# Fitting a minibinder to a mixed aromatic and basic surface

This site poses the problem of covering nonpolar side chains while accommodating the charges beside them. The target, a plasmid stabilization system protein from Dyadobacter, presents a mostly helical face where aromatic and aliphatic residues lie among lysines and an arginine. All structures here are computed, and every verdict rests on a prediction of the interface, not on a measured affinity.

Target sequence: MVNKHYQILWDTVALVQFKEIFVYIRKDSYQNALKVKNRIVKCVDNLKSEPRRYKPDQFRLDGDKAFRSFEVYNIRITYFIDDANLKVNIIRVWSTKQEPLTY

Starting 75-residue minibinder: SSKEEFKKAVKEMIEEFKEIDKNPGEYALEEIEFIYEMYSELKKSIPDDDGDREEYLKILEKILELLKKKIKELQ

Modelled complex:
């Protein structure tokens, strides 16, 4: 039984990136686009009760451990844990087939 | 700026809705439900200090209403 629940909030940039990835995959395979979307949504939903499930993001320059990331296929999802407000902010949804960007 | 990113996202949403409306047979229920959820999240992201906030809210609420009708029709 989990006593703490975090609210998931999506940064506008992350929403646009997520939609762009869905649209890109859909051009070639509608079913594959749904599969990727469902897995991302599921992994993000798990953060409501397990915000620290994934490791700190190695590409965060200041080493702030509240910034976390995970990968679904070739897609990295980066998020920030705001414990004071019980929120998890989804910051970026990026392809890992490009050189990693630091921030 | 977050205001410019949000404005771009709203413009892209309007164009996407026009495509859905123009091509009703090309979108399955689960896809329309996903798009509805994404637009709902976008509505939560309207910058609090944006002078266009009420205009964005009206646009988003109207499109969400129309998407909800389409979801009901496809169920």
């Amino acid at each position: 039984m989990v006593n703490k629940h975090y609210q998931i909030l999506w940064d506008t940039v992350a929403l646009v990136q997520f939609k762009e990835i869905f649209v890109y995959i859909r051009k070639d395979s509608y079913q594959n686009a749904l599969k990727v979307k469902n897995r991302i949504v599921k992994c993000v939903d798990n953060l409501k009760s397990e915000p620290r499930r994934y490791k700190p993001d190695q590409f965060r320059l200041d080493g702030d451990k509240a910034f976390r990331s995970f990968e679904v296929y070739n897609i990295r999802i980066t998020y920030f844990i705001d414990d004071a407000n019980l929120k998890v902010n989804i910051i970026r949804v990026w392809s890992t087939k490009q050189e990693p960007l630091t921030y | 700026s977050s205001k410019e990113e949000f404005k771009k996202a709203v413009k892209e949403m309007i164009e996407e809705f026009k495509e859905i409306d123009k091509n009703p047979g090309e979108y399955a229920l689960e896809e329309i439900e996903f798009i509805y959820e994404m637009y709902s999240e976008l509505k939560k992201s309207i910058p609090d200090d944006d002078g266009d906030r009420e205009e964005y809210l009206k646009i988003l609420e109207k499109i969400l209403e129309l998407l909800k009708k389409k979801i009901k029709e496809l169920q």

The binder's second helix makes most of the initial contacts, running from target Tyr30 at one end of the site to target Trp10 at the other.

## Trial 1: Phe6 to Gln, Glu31 to Arg, Ser45 to His

The predicted interface after these swaps is far less stable. Binder Glu31, in helix 2, originally lies against target Phe22 and Tyr30 and forms a salt bridge with Arg26, which an arginine could repel. Binder Ser45 hydrogen-bonds to the target Trp10 backbone, and Phe6 grazes target Thr12. The variant cannot be placed reliably, and no single swap can be blamed.

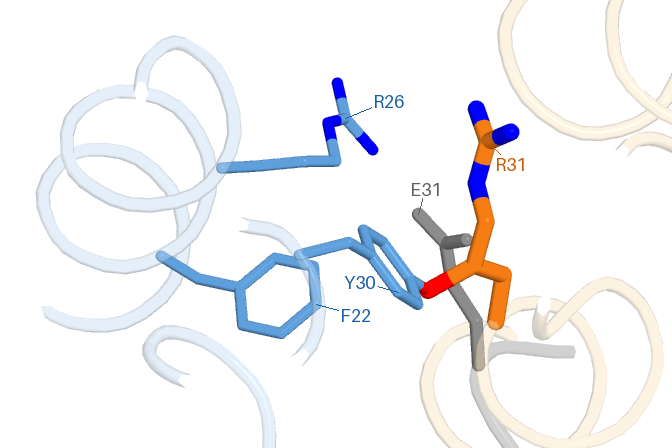
Binder Glu31 to Arg, with the old side chain gray, the new one orange, and target Phe22, Arg26 and Tyr30 blue. The close-ups each come from a single predicted structure, whose polar contacts are dashed; the text counts only contacts that most of the models share.

## Trial 2: Tyr27 to Glu

Following this loop swap, the binder is expected to bind more weakly. Tyr27 only brushes target Arg26, and the variant's position is uncertain, so the contacts do not explain the loss.

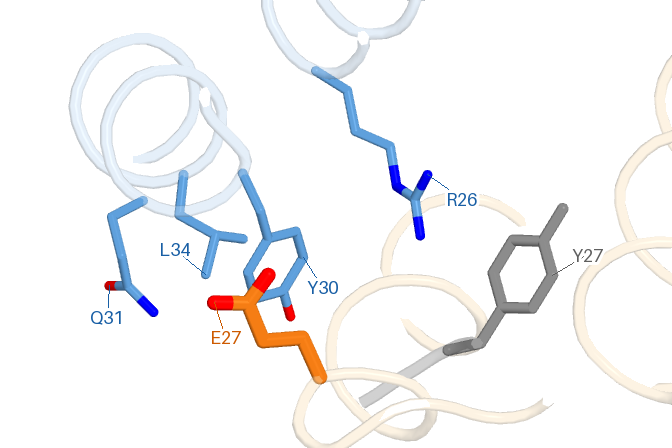
Tyr27 to Glu, overlaid on the earlier pose, near target Arg26, Tyr30, Gln31 and Leu34.

## Trial 3: Ile46 to Met

This swap leaves predicted binding about where it was. Neither side chain at this loop position touches the target consistently, although neighboring Ser45 moves its hydrogen bond from target Trp10 to Thr12. The swap is not kept.

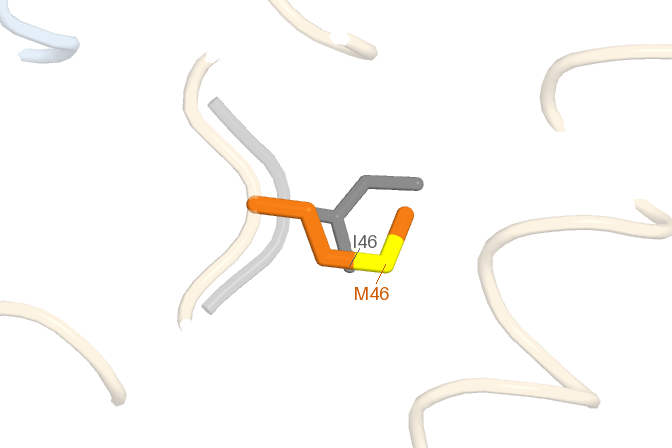
Ile46 to Met, with no target residue close enough to draw.

## Trial 4: Glu16 to Met, Glu61 to Lys

The computed call on this pair is worse, with no dependable binding geometry. Methionine cannot keep the salt bridge from Glu16, in helix 1, to target Lys19. Glu61, in helix 3, has no lasting target contact, but its effect cannot be separated. The starting design remains the best so far.

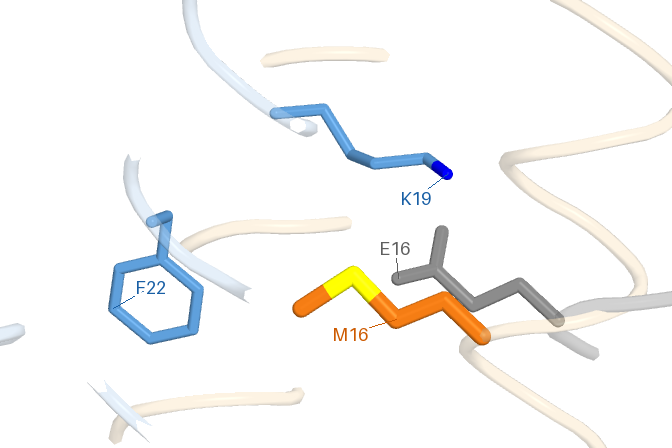
Glu16 to Met beside target Lys19 and Phe22.

## Trial 5: Glu31 to Ile, Glu41 to Trp

With these helix 2 swaps, the modelled binder holds the target far more firmly. Glu41 touches target Trp10 and Leu15, whereas tryptophan also reaches Phe18 and Val41, and its broad ring probably suits this nonpolar patch better than a carboxylate. Ile31 retains only the contact with target Tyr30, while binder Glu16 takes over the salt bridge to Arg26. Both swaps are carried forward.

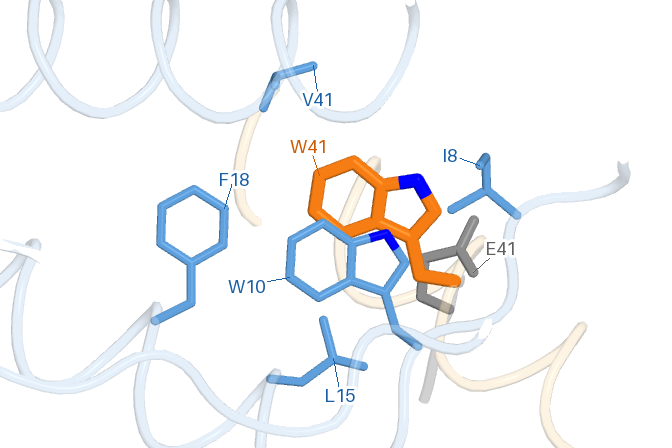
Glu41 to Trp among target Ile8, Trp10, Leu15, Phe18 and Val41.

## Trial 6: Ile20 to Tyr, Phe34 to Trp, Lys44 to Tyr

The interface after these swaps is predicted to be far less stable. Binder Phe34, in helix 2, rests against target Phe18, Phe22 and Lys37, while Ile20 and Lys44 skim target Arg26 and Leu9, respectively. The larger rings may crowd the interface, but there is no trustworthy structure to confirm this.

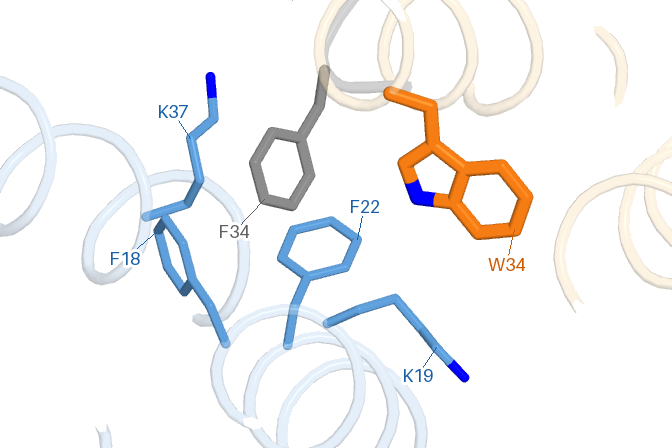
Phe34 to Trp, overlaid on the earlier pose, near target Phe18, Lys19, Phe22 and Lys37.

## Trial 7: Ile31 to Glu

Following this reversal, the binder is expected to bind far more weakly. Glutamate regains its contact with target Phe22 and its salt bridge to Arg26, while binder Glu12 loses its bridge to target Lys19. These exchanges do not clearly explain so large a loss. Isoleucine is favored in this background and stays.

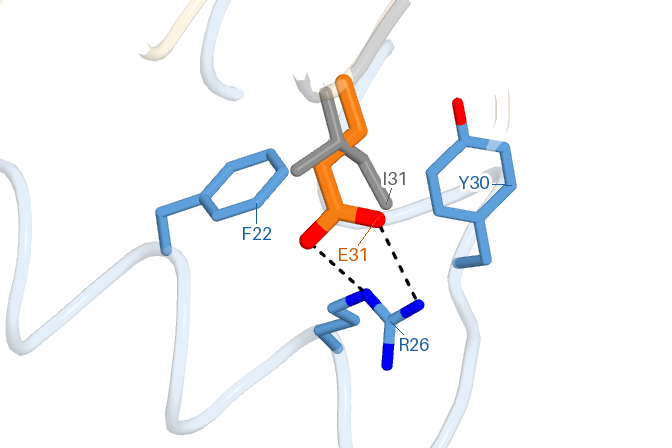
Ile31 to Glu beside target Phe22, Arg26 and Tyr30.

## Trial 8: Glu16 to Met, Tyr27 to Glu, Trp41 to Glu

Placed in the best design so far, these swaps shift predicted binding sharply for the worse, leaving no settled pose. They remove the Glu16 bridge to target Arg26, the Trp41 ring, and Tyr27, which now lies against target Tyr30 and Leu34 and hydrogen-bonds to Gln31. Any of these losses could contribute.

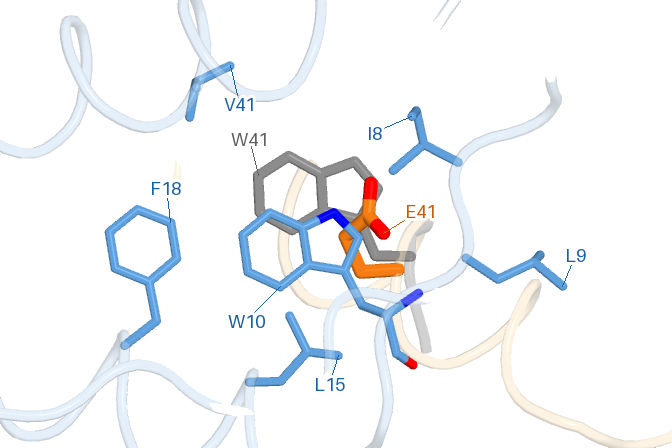
Trp41 to Glu, overlaid on the earlier pose, near target Trp10, Leu15, Phe18 and Val41.

## Trial 9: Glu16 to Met

The computed call on this swap alone is far worse. Methionine trades the salt bridge to target Arg26 for packing against Lys19 and Phe22. With isoleucine at binder position 31, this plausibly leaves the arginine without an acidic partner.

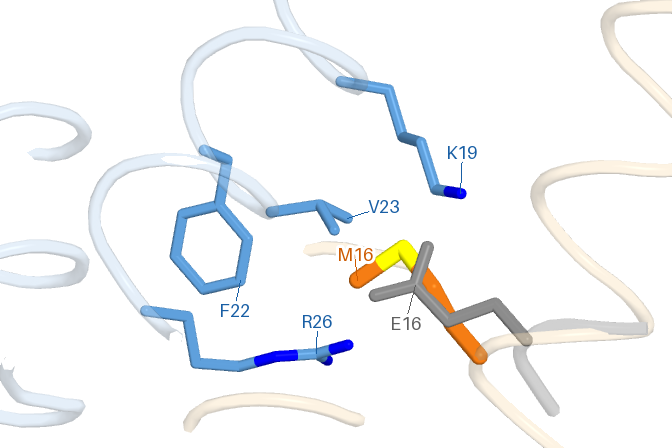
Glu16 to Met among target Lys19, Phe22, Val23 and Arg26.

## Trial 10: Glu16 to Met, Tyr27 to Glu, Ile31 to Glu

With these swaps, the modelled binder holds the target less firmly. Met16 again meets target Lys19 and Phe22, and this time Glu31 supplies the bridge to target Arg26. Glu27 touches target Tyr30 and Leu34 but lacks the tyrosine's hydrogen bond to Gln31. Pairing the arginine is apparently not enough to make this combination favorable.

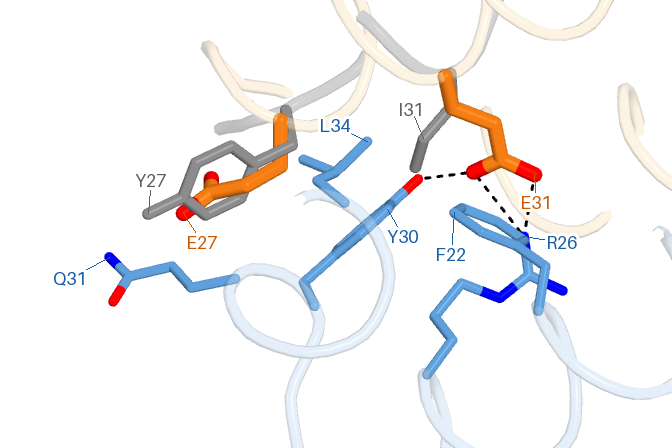
Ile31 to Glu and Tyr27 to Glu near target Phe22, Arg26, Tyr30, Gln31 and Leu34.

## Trial 11: Phe34 to Glu, Glu37 to Asp, Leu74 to Gln

The predicted interface after these swaps is far less stable, and its geometry is unresolved. A charge replaces the Phe34 ring beside target Phe18 and Phe22, which is probably costly. The shorter Asp37 may also miss the salt bridge that Glu37 makes with target Lys37. Leu74, in helix 3, has no regular target contact.

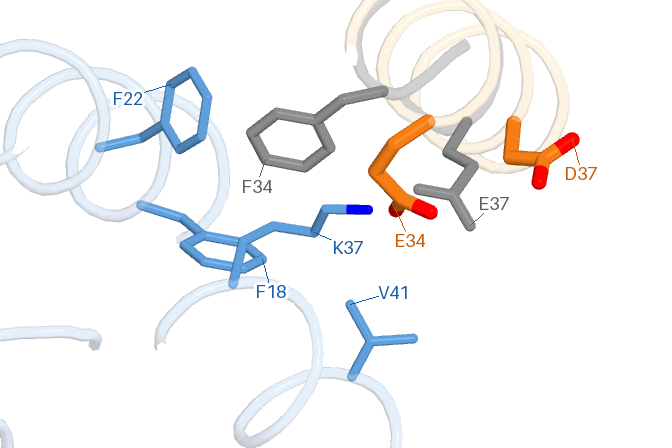
Phe34 to Glu and Glu37 to Asp, overlaid on the earlier pose, near target Phe18, Phe22, Lys37 and Val41.

## Trial 12: Tyr27 to Glu, Ile31 to Glu, Tyr39 to Phe

Following these swaps, the binder is expected to bind more strongly. Glu27 keeps only the tyrosine's contact with target Tyr30, Glu31 bridges to target Arg26, and Ser45 regains its hydrogen bond to the target Trp10 backbone. Position 39, in helix 2, makes no persistent target contact with either ring, so removing its hydroxyl may act through the binder's own packing. All three swaps are carried forward.

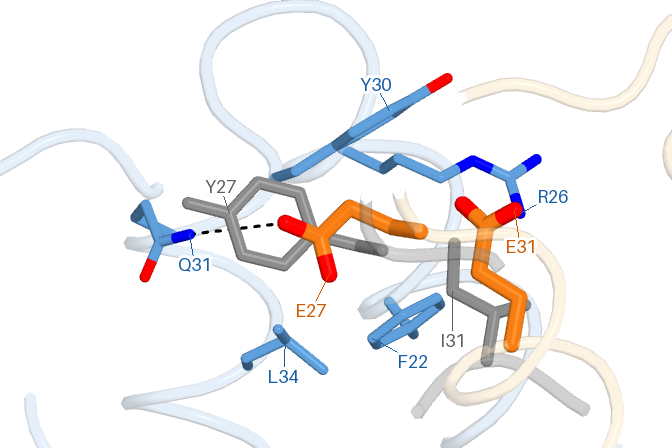
Tyr27 to Glu and Ile31 to Glu beside target Phe22, Arg26, Tyr30, Gln31 and Leu34.

## Trial 13: Glu16 to Met

Placed in the best design so far, this swap shifts predicted binding favorably and is kept. As in trial 9, methionine gives up target Arg26 for Lys19 and Phe22. Here, however, binder Glu31 pairs with the arginine and the Asn23 backbone hydrogen-bonds to it, which may make the exchange affordable.

This design differs from the weaker-ranked variant of trial 10 only by Tyr39 to Phe. That swap therefore helps in this background, although direct contacts do not explain why.

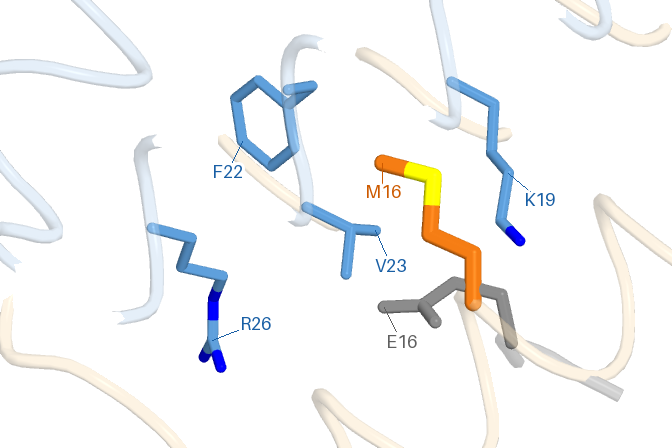
Glu16 to Met near target Lys19, Phe22, Val23 and Arg26.

## Trial 14: Glu30 to Arg

The computed call on this helix 2 swap is no real difference. Arginine keeps the contact with target Leu34 but loses the salt bridge to Lys37 and the hydrogen bond to Asn38. Binder Glu37 picks up that lysine, possibly compensating. Glu30 stays.

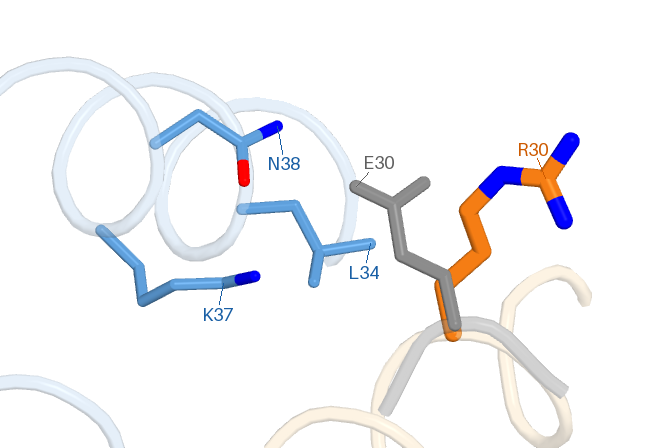
Glu30 to Arg beside target Leu34, Lys37 and Asn38.

## Trial 15: Trp41 to Leu, Lys44 to Tyr

With these swaps, the modelled binder holds the target far less firmly and has no reliable placement. Leucine is nonpolar but may be too small to span target Trp10, Leu15, Phe18 and Val41. Lys44 makes only glancing contact with target Leu9, yet its replacement could share the blame.

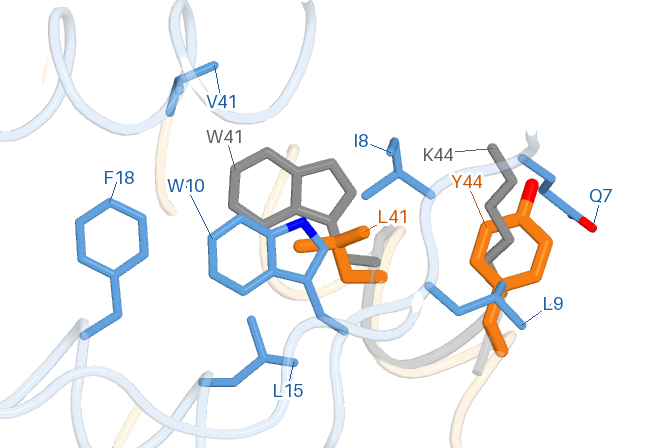
Trp41 to Leu and Lys44 to Tyr, overlaid on the earlier pose, near target Leu9, Trp10, Leu15, Phe18 and Val41.

## Trial 16: Glu5 to Leu, Trp41 to Glu

The interface after these swaps is predicted to be less stable. In helix 1, Leu5 settles against target Thr12 and Val13, where glutamate only grazes Thr12. Glu41 retains target Trp10 and Leu15 but loses Phe18 and Val41, which probably outweighs the added packing.

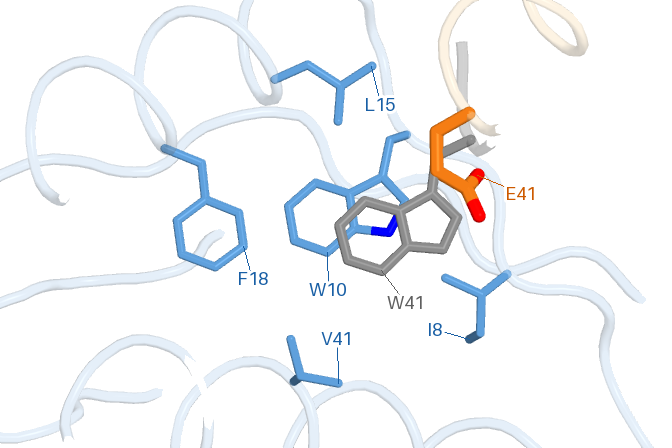
Trp41 to Glu among target Ile8, Trp10, Leu15, Phe18 and Val41.

## Trial 17: Glu12 to Trp, Asn23 to Lys, Trp41 to Leu

Following these swaps, the binder is expected to bind far more weakly. They remove the Glu12 salt bridge to target Lys19, put a positive charge in the loop near target Arg26, and shrink the side chain at binder position 41. No credible pose emerges, and the effects cannot be separated.

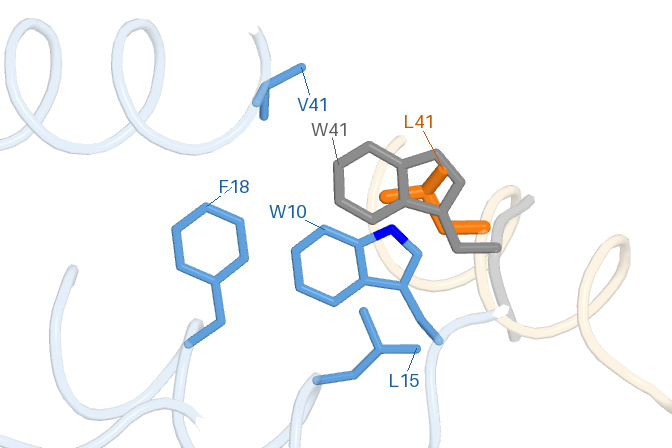
Trp41 to Leu beside target Trp10, Leu15, Phe18 and Val41.

## The final design and what the target favors

The best design overall comes from trial 13 and is predicted to bind far better than the start. It carries Glu16 to Met, Tyr27 to Glu, Tyr39 to Phe and Glu41 to Trp.

Final sequence: SSKEEFKKAVKEMIEMFKEIDKNPGEEALEEIEFIYEMFSWLKKSIPDDDGDREEYLKILEKILELLKKKIKELQ

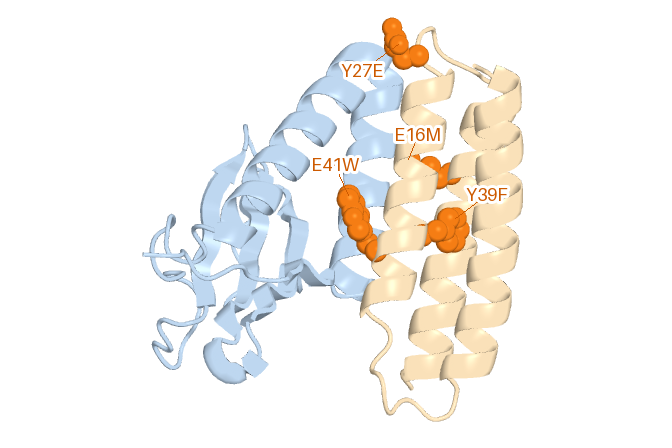
The final complex, with the target pale blue, the binder pale orange, and side chains that differ from the start as orange spheres.

The predictions favor aromatic side chains on helix 2: Trp41 across target Trp10, Leu15, Phe18 and Val41, and Phe34 against target Phe18 and Phe22. Every variant replacing either ring fares worse, though always alongside other swaps. Around this center, binder acids meet target bases, pairing Glu12 with Lys19, Glu31 with Arg26, and the more replaceable Glu30 with Lys37.

Nonpolar Met16 improves the prediction only in the design that also has Glu27, Glu31 and Phe39, so its value depends partly on a residue outside the interface. The predictions argue against small or charged replacements for Phe34 and Trp41, adding several bulky rings at once, and leaving target Arg26 without an acidic partner.